Biochemist: The target is a hydrolase from Bacillaceae: MEKRRYYVSVQAKTIVPNQGDAPYELEIDATIDEKHRLERIFHQIDSYDEATAIQTAFIIPITNWSQENNDGYDYFLKQAYAMIYELGTEETRSHIRQMKILK

The starting antibody Fv, numbered sequentially along each chain, is: VH: QVQLQQSGPRLVRPSQTLSLTCAISGDSDPTDIVYWSWIRQSPSRGLEWLGRTPTIVLPRNDYAVSVKSRITVNPDTSRNQFTLQLNSVTPEDTALYYCARLPMFDGGKYIWGQGTLVTVSS VL: QSALTQPASVSGSPGQSITISCTGTSSDIGGYEEVSWYQQHPDKAPKVLLYEVSKRASGVSSRFSGSKSGNTASLTISGLQAEDQADYHCSSYANKRTIVFGGGTKLTVL

This is the structural model for those sequences.
């Protein structure tokens, strides 16, 4: 599978192939399948009502060793940043370590 | 509190496959993102990281270059465990093998199993 | 031949401070902030002391501190105590998504 550079905004929940297509904060090198997996996570985050509040739900039944508990928005947000971290450029990885969102 | 319990054979013959299992028990936060990892220790090489599997939806394991052609780390969420398979072993694979839970981002709980001494000899 | 170089041994007296170095390259310690330190007593599994260069793991005494400059990370143990006698290991993330360890340092408290 061929990897390519994508430009990602977690706030906007966008993943675009060209720098000028949308504002972005982070960069990944990903295959099309990896990009689609991240898009599905963004879709889950979007499905929570985000006008003002964080709510709970999940759709990924097998993502950890322990119990399949619903932790909701925090779970999917952590997944998104972890996936971006694993796919990210070294600069992206450094930025994520400094952000403390996952702490 | 999370605990890791290792199991597997203590003697393996050269050219065979070394298989170890690490069982995970205790309370954990299901939102934790961690690496399930294997590390080994020998007098001649000290600690040597072998590989890891992250708790994310990407099927993306990382392995040490020295064993990359022979190693597989597999999660088994249905049994709350993960395994190491190391193919085509030689006496140089004789070591004390540890499984470990290493947090991806934070200072969460770093947990090591008790260790399994594996001898590879004929 | 470990990817990271540590002194084989270090000694100190109770109450003193000692520093253990861990030297790598720009491809590991020099390029990243993912350095960890572990303490290992005889016949025990390693126990994490520090992660991300200088952050202490839960329950670890403030006598343990860490720093990094260029390609060298350092663990400093102040106010040495007899129970600090152990092996100490550093580790770092390296390019190409691998983890490397130092050869270990035996600390003797005299």
């Amino acid at each position: 599978m061929e990897k390519r550079r994508y430009y990602v905004s977690v706030q906007a929940k966008t993943i675009v192939p060209n720098q000028g297509d949308a504002p972005y904060e982070l960069e990944i090198d990903a295959t099309i399948d990896e990009k689609h997996r991240l898009e599905r996570i963004f879709h889950q985050i979007d499905s929570y009502d985000e006008a003002t509040a964080i709510q709970t739900a999940f759709i990924i039944p097998i993502t950890n060793w322990s119990q399949e508990n619903n932790d909701g928005y925090d779970y999917f947000l952590k997944q998104a940043y972890a996936m971006i971290y694993e796919l990210g450029t070294e600069e992206t990885r450094s930025h994520i370590r400094q952000m403390k969102i996952l702490k | 509190q999370v605990q890791l319990q290792q199991s597997g054979p203590r003697l393996v013959r050269p050219s065979q496959t070394l298989s170890l299992t690490c069982a995970i028990s205790g309370d954990s936060d299901p939102t934790d993102i961690v690496y399930w990892s294997w590390i080994r220790q020998s007098p001649s090489r000290g600690l040597e990281w072998l590989g890891r599997t992250p708790t994310i939806v990407l099927p993306r394991n990382d392995y040490a270059v020295s064993v990359k052609s022979r190693i597989t780390v597999n999660p088994d969420t249905s049994r709350n465990q993960f395994t190491l398979q190391l193919n085509s072993v030689t006496p140089e694979d004789t070591a004390l093998y540890y499984c470990a839970r290493l947090p991806m981002f934070d200072g969460g709980k770093y947990i090591w199993g008790q260790g399994t001494l594996v001898t590879v000899s004929s | 031949q470990s990817a990271l170089t540590q002194p084989a041994s270090v000694s100190g007296s109770p109450g003193q401070s000692i520093t253990i170095s861990c030297t790598g390259t720009s491809s590991d310690i020099g390029g990243y902030e993912e350095v960890s330190w572990y303490q290992q007593h005889p016949d025990k599994a390693p126990k994490v002391l520090l992660y991300e260069v200088s952050k202490r793991a839960s329950g670890v005494s403030s006598r343990f501190s860490g720093s990094k400059s260029g390609n060298t990370a350092s663990l400093t143990i102040s106010g040495l105590q007899a129970e600090d006698q152990a092996d100490y290991h550093c580790s770092s993330y390296a390019n190409k998504r691998t983890i490397v360890f130092g050869g270990g340092t035996k600390l003797t408290v005299l």

Structural biologist: The structures and binding effects are all computed rather than measured, and could be mistaken.

Biochemist: Using H: and L: for the heavy and light chains, and no prefix for the target, take H:T31Q+L:E33Y. H:T31 rests against Y75 and K78 and hydrogen-bonds to K78, while L:E33 grazes R97. Is this design predicted to stick better?

Structural biologist: No, predicted binding is far worse, with no reliable pose. Glutamine may be too long for threonine's niche, though either mutation could be responsible.

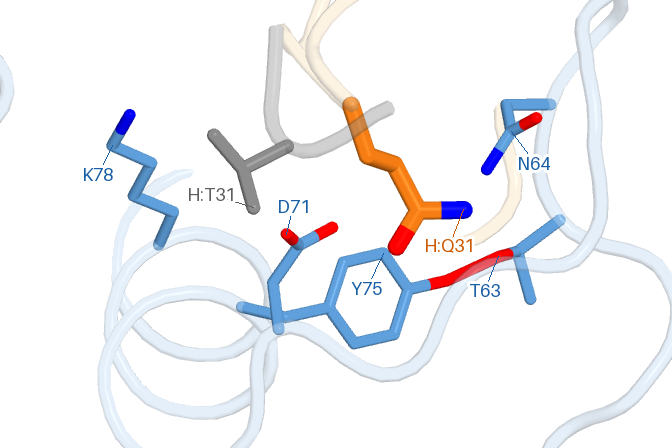
H:T31Q is overlaid on the baseline pose near Y75 and K78, with the old side chain gray, the new one orange and target residues blue. The close-ups each come from a single predicted structure, whose polar contacts are dashed; only those that persist from model to model count as bonds in the text.

Biochemist: H:D29A+H:T31V replaces that same threonine, along with H:D29, which has no stable contact. Is predicted binding lower or higher?

Structural biologist: Much lower, and the antibody's placement is uncertain. Valine keeps threonine's shape but lacks its hydroxyl, suggesting that the K78 hydrogen bond matters. Losing the aspartate could also contribute.

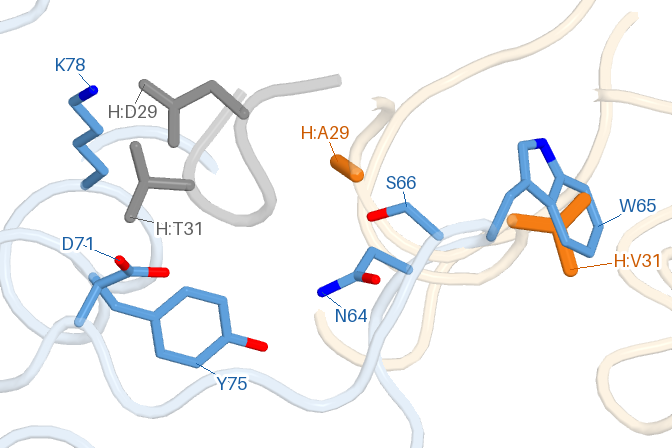
H:T31V and H:D29A are overlaid on the baseline pose near D71, Y75 and K78.

Biochemist: H:D29Y+H:I56W changes that aspartate and H:I56, which lies against Q79, M83 and E86. Does it improve or worsen modelled binding?

Structural biologist: It worsens it greatly, leaving no dependable pose. Tryptophan may be too bulky where CDR-H2 meets the target helix, but its effect is not isolated.

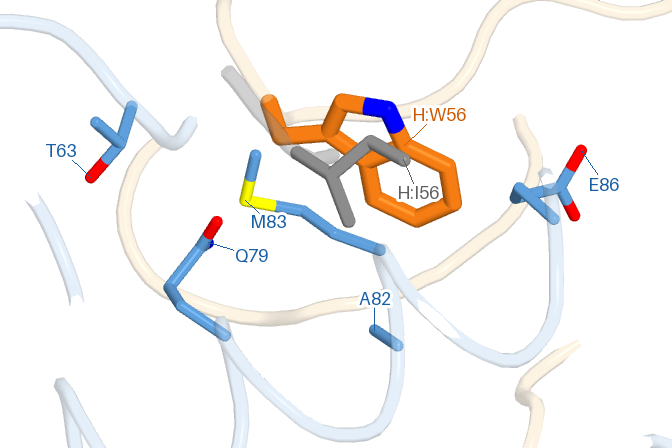
H:I56W is overlaid on the baseline pose beside Q79, M83 and E86.

Biochemist: In H:V57A+L:Y32R, the old valine touches I41 and M83, and its backbone hydrogen-bonds to R37 and Q79. The tyrosine leans on E90. What is the predicted consequence?

Structural biologist: Improvement, so this becomes the baseline. H:A57 keeps both backbone bonds and the M83 contact but loses I41. L:R32 lies against R93 despite their like charges. The pose shifts, giving H:D32 a salt bridge to K78 and bringing H:I33 onto Y75. That resettling may explain more than either new side chain's contacts.

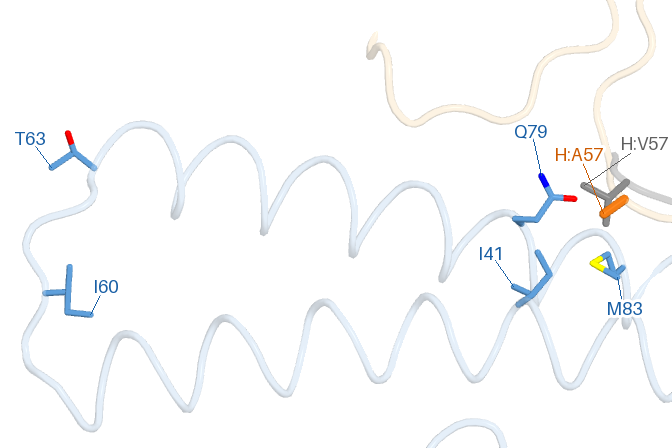
H:V57A is shown with I41, Q79 and M83.

Biochemist: H:T31 now touches D71, D74, Y75 and K78, keeping its hydrogen bond, and H:L58 sits among E34, M83, E86 and L87. Should H:T31P+H:L58V make the antibody stick better?

Structural biologist: No, the prediction is far worse and gives no trustworthy pose. Proline removes the hydroxyl and constrains the backbone, while valine shortens the reach toward M83 and L87. Either could spoil the fit.

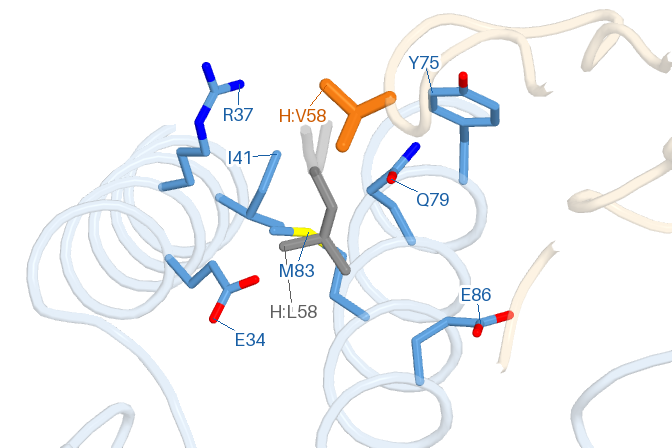
H:L58V is overlaid on the baseline pose near E34, M83 and E86.

Biochemist: H:T55 makes a backbone hydrogen bond to Q79. L:R97 forms a salt bridge with E34, touches E86 and lies near the like-charged K3. Is computed binding lower or higher after H:T55H+L:R97N?

Structural biologist: Far lower, with no settled arrangement. Asparagine cannot supply the salt bridge, and histidine might disturb the loop's approach to Q79.

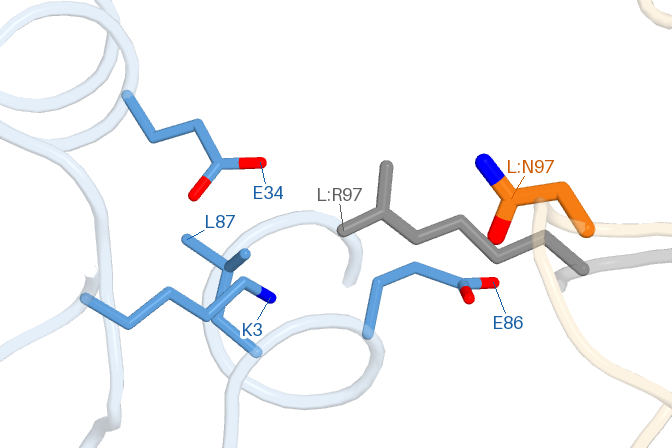
L:R97N is overlaid on the baseline pose near K3, E34 and E86.

Biochemist: H:D106 contacts K103, and L:E52 lies against R97 in a salt bridge. Does H:D106G+L:E52R improve or worsen predicted binding?

Structural biologist: It worsens it sharply, and the pose is unresolved. Removing two acids that face basic target residues, and making one position positive, probably turns attraction into repulsion.

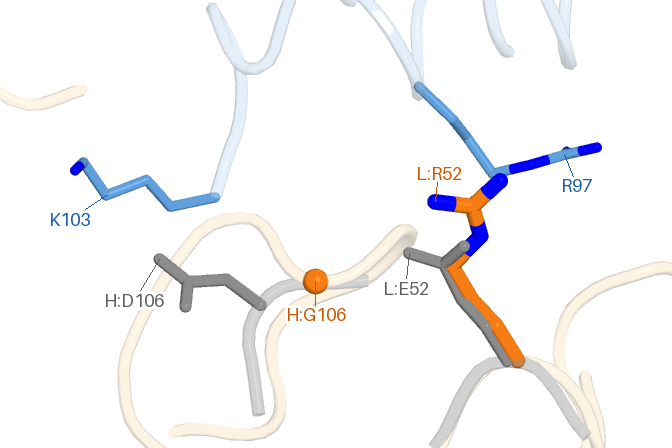
L:E52R and H:D106G are overlaid on the baseline pose with R97 and K103.

Biochemist: H:D32G+L:R32L replaces the aspartate paired with K78 and the arginine resting on R93. A verdict on the expected effect?

Structural biologist: Decline, and a large one, without a credible pose. Glycine gives up the salt bridge and may loosen CDR-H1, while leucine brings a nonpolar group to a charged patch.

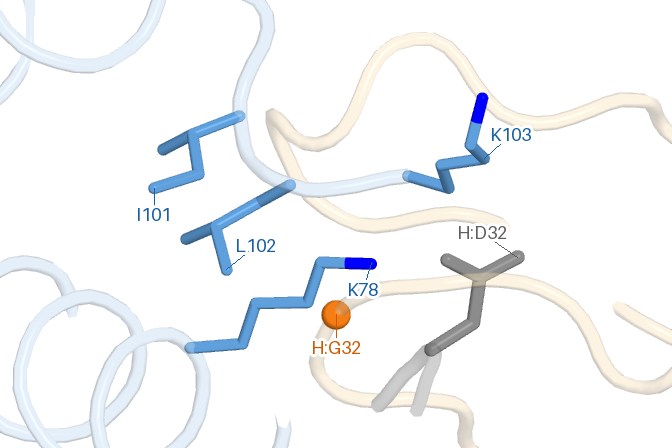
H:D32G is overlaid on the baseline pose near K78.

Biochemist: H:F105 nestles against Y85, R97 and L102, and L:G31 brushes E90 and R93. Is H:F105L+L:G31S expected to stick better?

Structural biologist: No, modelled binding is far worse. Leucine keeps the same three partners and serine still brushes E90, so the local contacts explain little. Elsewhere, CDR-H1 loses H:T31 against D71, H:I33 against Y75 and the H:D32 bridge to K78, which may reflect a less favorable seating.

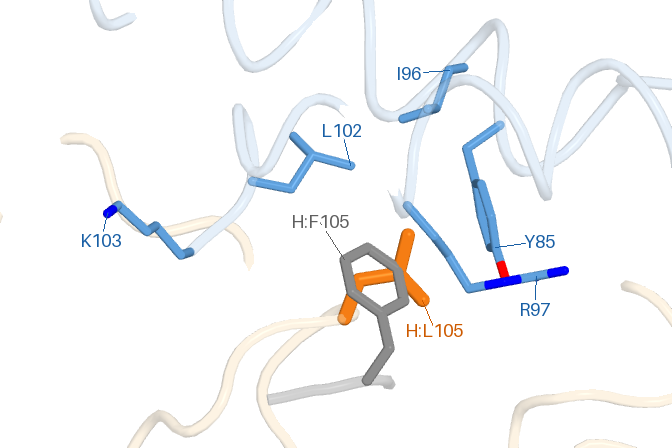
H:F105L is shown with Y85, R97 and L102.

Biochemist: H:P30L+L:R32Y changes a proline that skims Y75 and returns the arginine beside R93 to tyrosine. Is predicted binding lower or higher?

Structural biologist: Much lower. H:L30 finds no lasting contact, and L:Y32 only grazes E90 and R93. L:E34 gains a salt bridge to R93, but H:T31 loses its packing against D71, D74 and K78. Both replacements of L:R32 accompany large losses, suggesting that arginine helps, although neither comes alone.

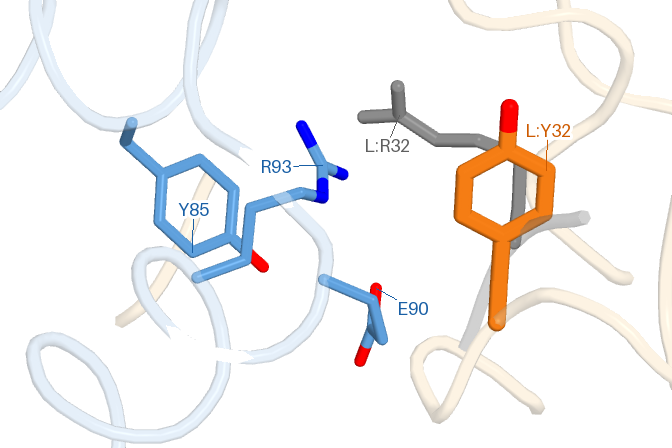
L:R32Y is shown with Y85, E90 and R93.

Biochemist: H:G107 has no regular partner, while L:Y93 touches and hydrogen-bonds to E86. Does H:G107R+L:Y93R improve or worsen computed binding?

Structural biologist: It improves it, and both mutations join the baseline. H:R107 reaches Y85 as H:F105 leaves it. L:R93 forms a salt bridge with E86, though it also approaches the target's own R93. The charge pairing, the new packing or both may account for the gain.

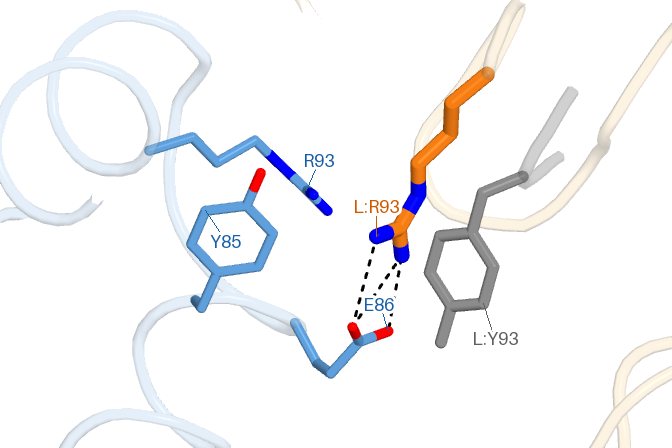
L:Y93R is shown with the target's Y85, E86 and R93.

Biochemist: In H:P54I+L:A57P, neither original residue makes a persistent contact. How would you sum up the prediction?

Structural biologist: Improvement, and both carry forward. H:I54 now lies against E86, while L:P57 still has no stable partner. H:M104 loses its contact with E86, and H:R107 with Y85. Isoleucine may add useful packing or relax CDR-H2, but the new proline could help indirectly.

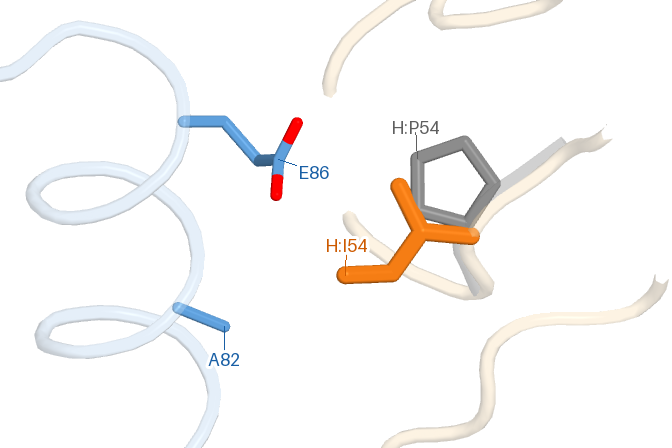
H:P54I is shown with A82 and E86.

Biochemist: H:T31 still meets Y75 and hydrogen-bonds to K78. L:E34 touches and hydrogen-bonds to Y85, with salt bridges to R93 and R97. Should H:T31F+L:E34D stick better?

Structural biologist: No, predicted binding falls steeply, and no clear pose emerges. Phenylalanine is bulky and lacks the hydroxyl. Aspartate keeps the charge but may be too short to reach all three of glutamate's partners.

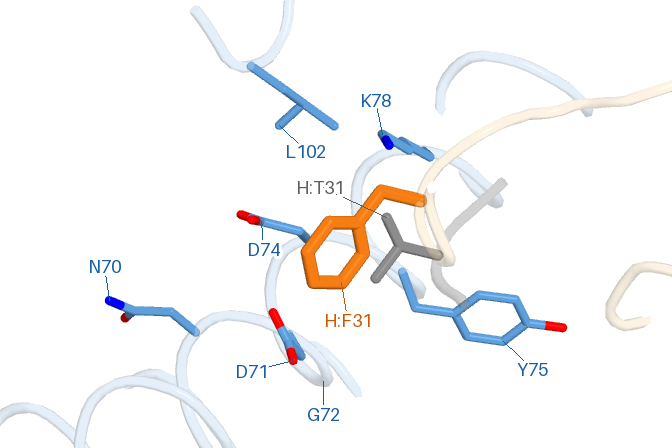
H:T31F is overlaid on the baseline pose near D74, Y75 and K78.

Biochemist: H:D32 now only brushes K78, and L:R93 pairs with E86 near the target's R93. Is modelled binding lower or higher after H:D32I+L:R93G?

Structural biologist: Neither; it is essentially the same, so the baseline stays. Neither new residue holds a contact. The bridges from H:D29 to K78 and H:R60 to E34 also disappear, while H:F105 gains L102. The contacts do not readily explain this tolerance, but the L:R93 salt bridge appears dispensable here.

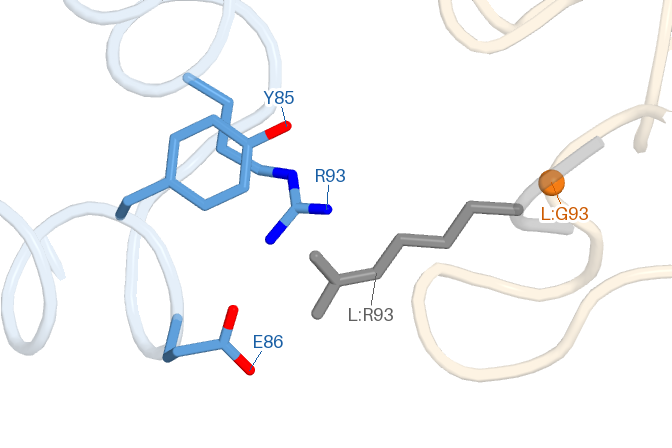
L:R93G is shown with the target's Y85, E86 and R93.

Biochemist: H:Y35 rests on E86 and hydrogen-bonds to it, while L:G31 skims E90. Does H:Y35F+L:G31N improve or worsen predicted binding?

Structural biologist: It worsens it. Phenylalanine keeps the packing without the hydrogen bond, and asparagine still only skims E90. H:I54 loses E86, although H:A57 gains I41 and M83. The missing hydroxyl is a plausible cause, but both designs replacing L:G31 fare poorly, so that glycine may matter too.

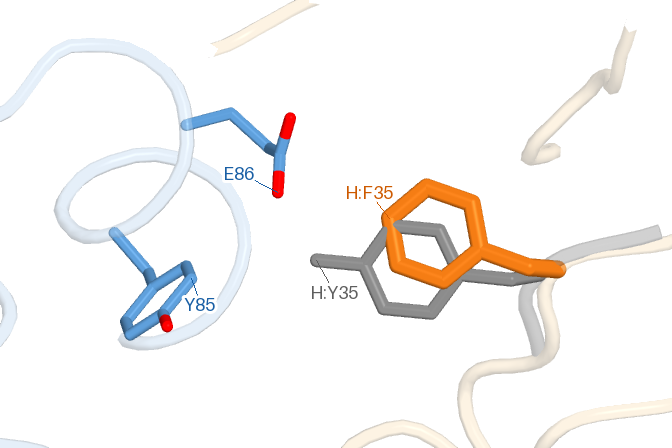
H:Y35F is shown with Y85 and E86.

Biochemist: H:R52 grazes E86, and H:R60 forms a salt bridge with E34 near the like-charged K3. What is the computed effect of H:R52K+H:R60K?

Structural biologist: None to speak of, so the baseline holds. H:K52 has no stable contact, H:K60 merely brushes E86, and L:K96 gains a hydrogen bond to the L87 backbone. That bond and less repulsion from K3 may offset the lost bridge.

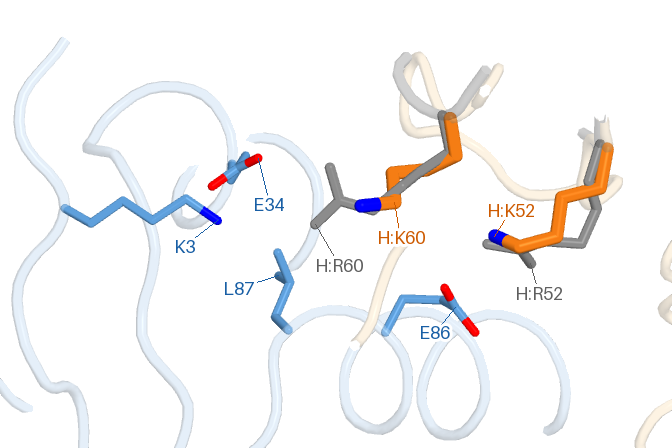
H:R60K and H:R52K are shown with K3, E34, E86 and L87.

Biochemist: Which design comes out best overall?

Structural biologist: The one carrying H:P54I+H:V57A+H:G107R+L:Y32R+L:A57P+L:Y93R, which has a confidently modelled interface and is predicted to bind far better than the start: VH: QVQLQQSGPRLVRPSQTLSLTCAISGDSDPTDIVYWSWIRQSPSRGLEWLGRTITIALPRNDYAVSVKSRITVNPDTSRNQFTLQLNSVTPEDTALYYCARLPMFDRGKYIWGQGTLVTVSS VL: QSALTQPASVSGSPGQSITISCTGTSSDIGGREEVSWYQQHPDKAPKVLLYEVSKRPSGVSSRFSGSKSGNTASLTISGLQAEDQADYHCSSRANKRTIVFGGGTKLTVL

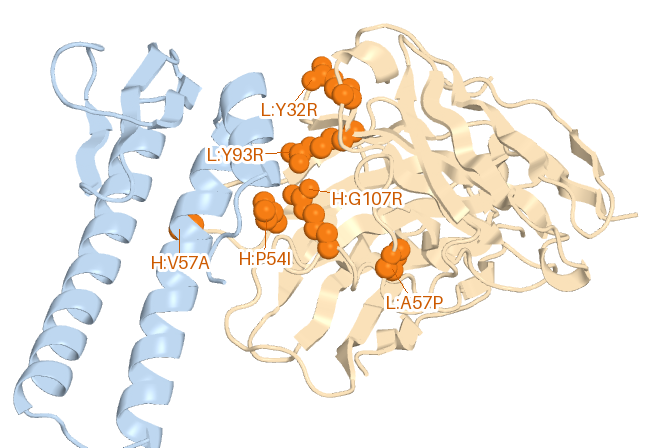
The final complex shows the target in pale blue and the antibody in pale orange, with side chains that differ from the start as orange spheres.

Biochemist: What does this target want from a binder?

Structural biologist: The predictions favor nonpolar packing along the helical stretch from K78 to L87, supplied by H:I33, H:I54, H:I56, H:L58, H:M104 and H:F105. CDR-H2 holds R37 and Q79 through backbone hydrogen bonds, so a small side chain suffices at H:57. They also favor a compact hydroxyl-bearing residue at H:31 for K78, and tyrosine at H:35 for E86.

Around that core, they favor complementary charges. In the final model, L:R32 pairs with E90, H:D29 with K78, and L:E34 with R93 and R97, while L:E52 also faces R97. The salt bridges from L:R93 and H:R60 look more negotiable.

They argue against replacing H:T31, enlarging H:I56, shortening H:L58, H:F105 or L:E34, neutralizing L:R97, or putting a positive charge at L:52. Every mutation comes paired with another, so each of these single-position preferences remains an inference.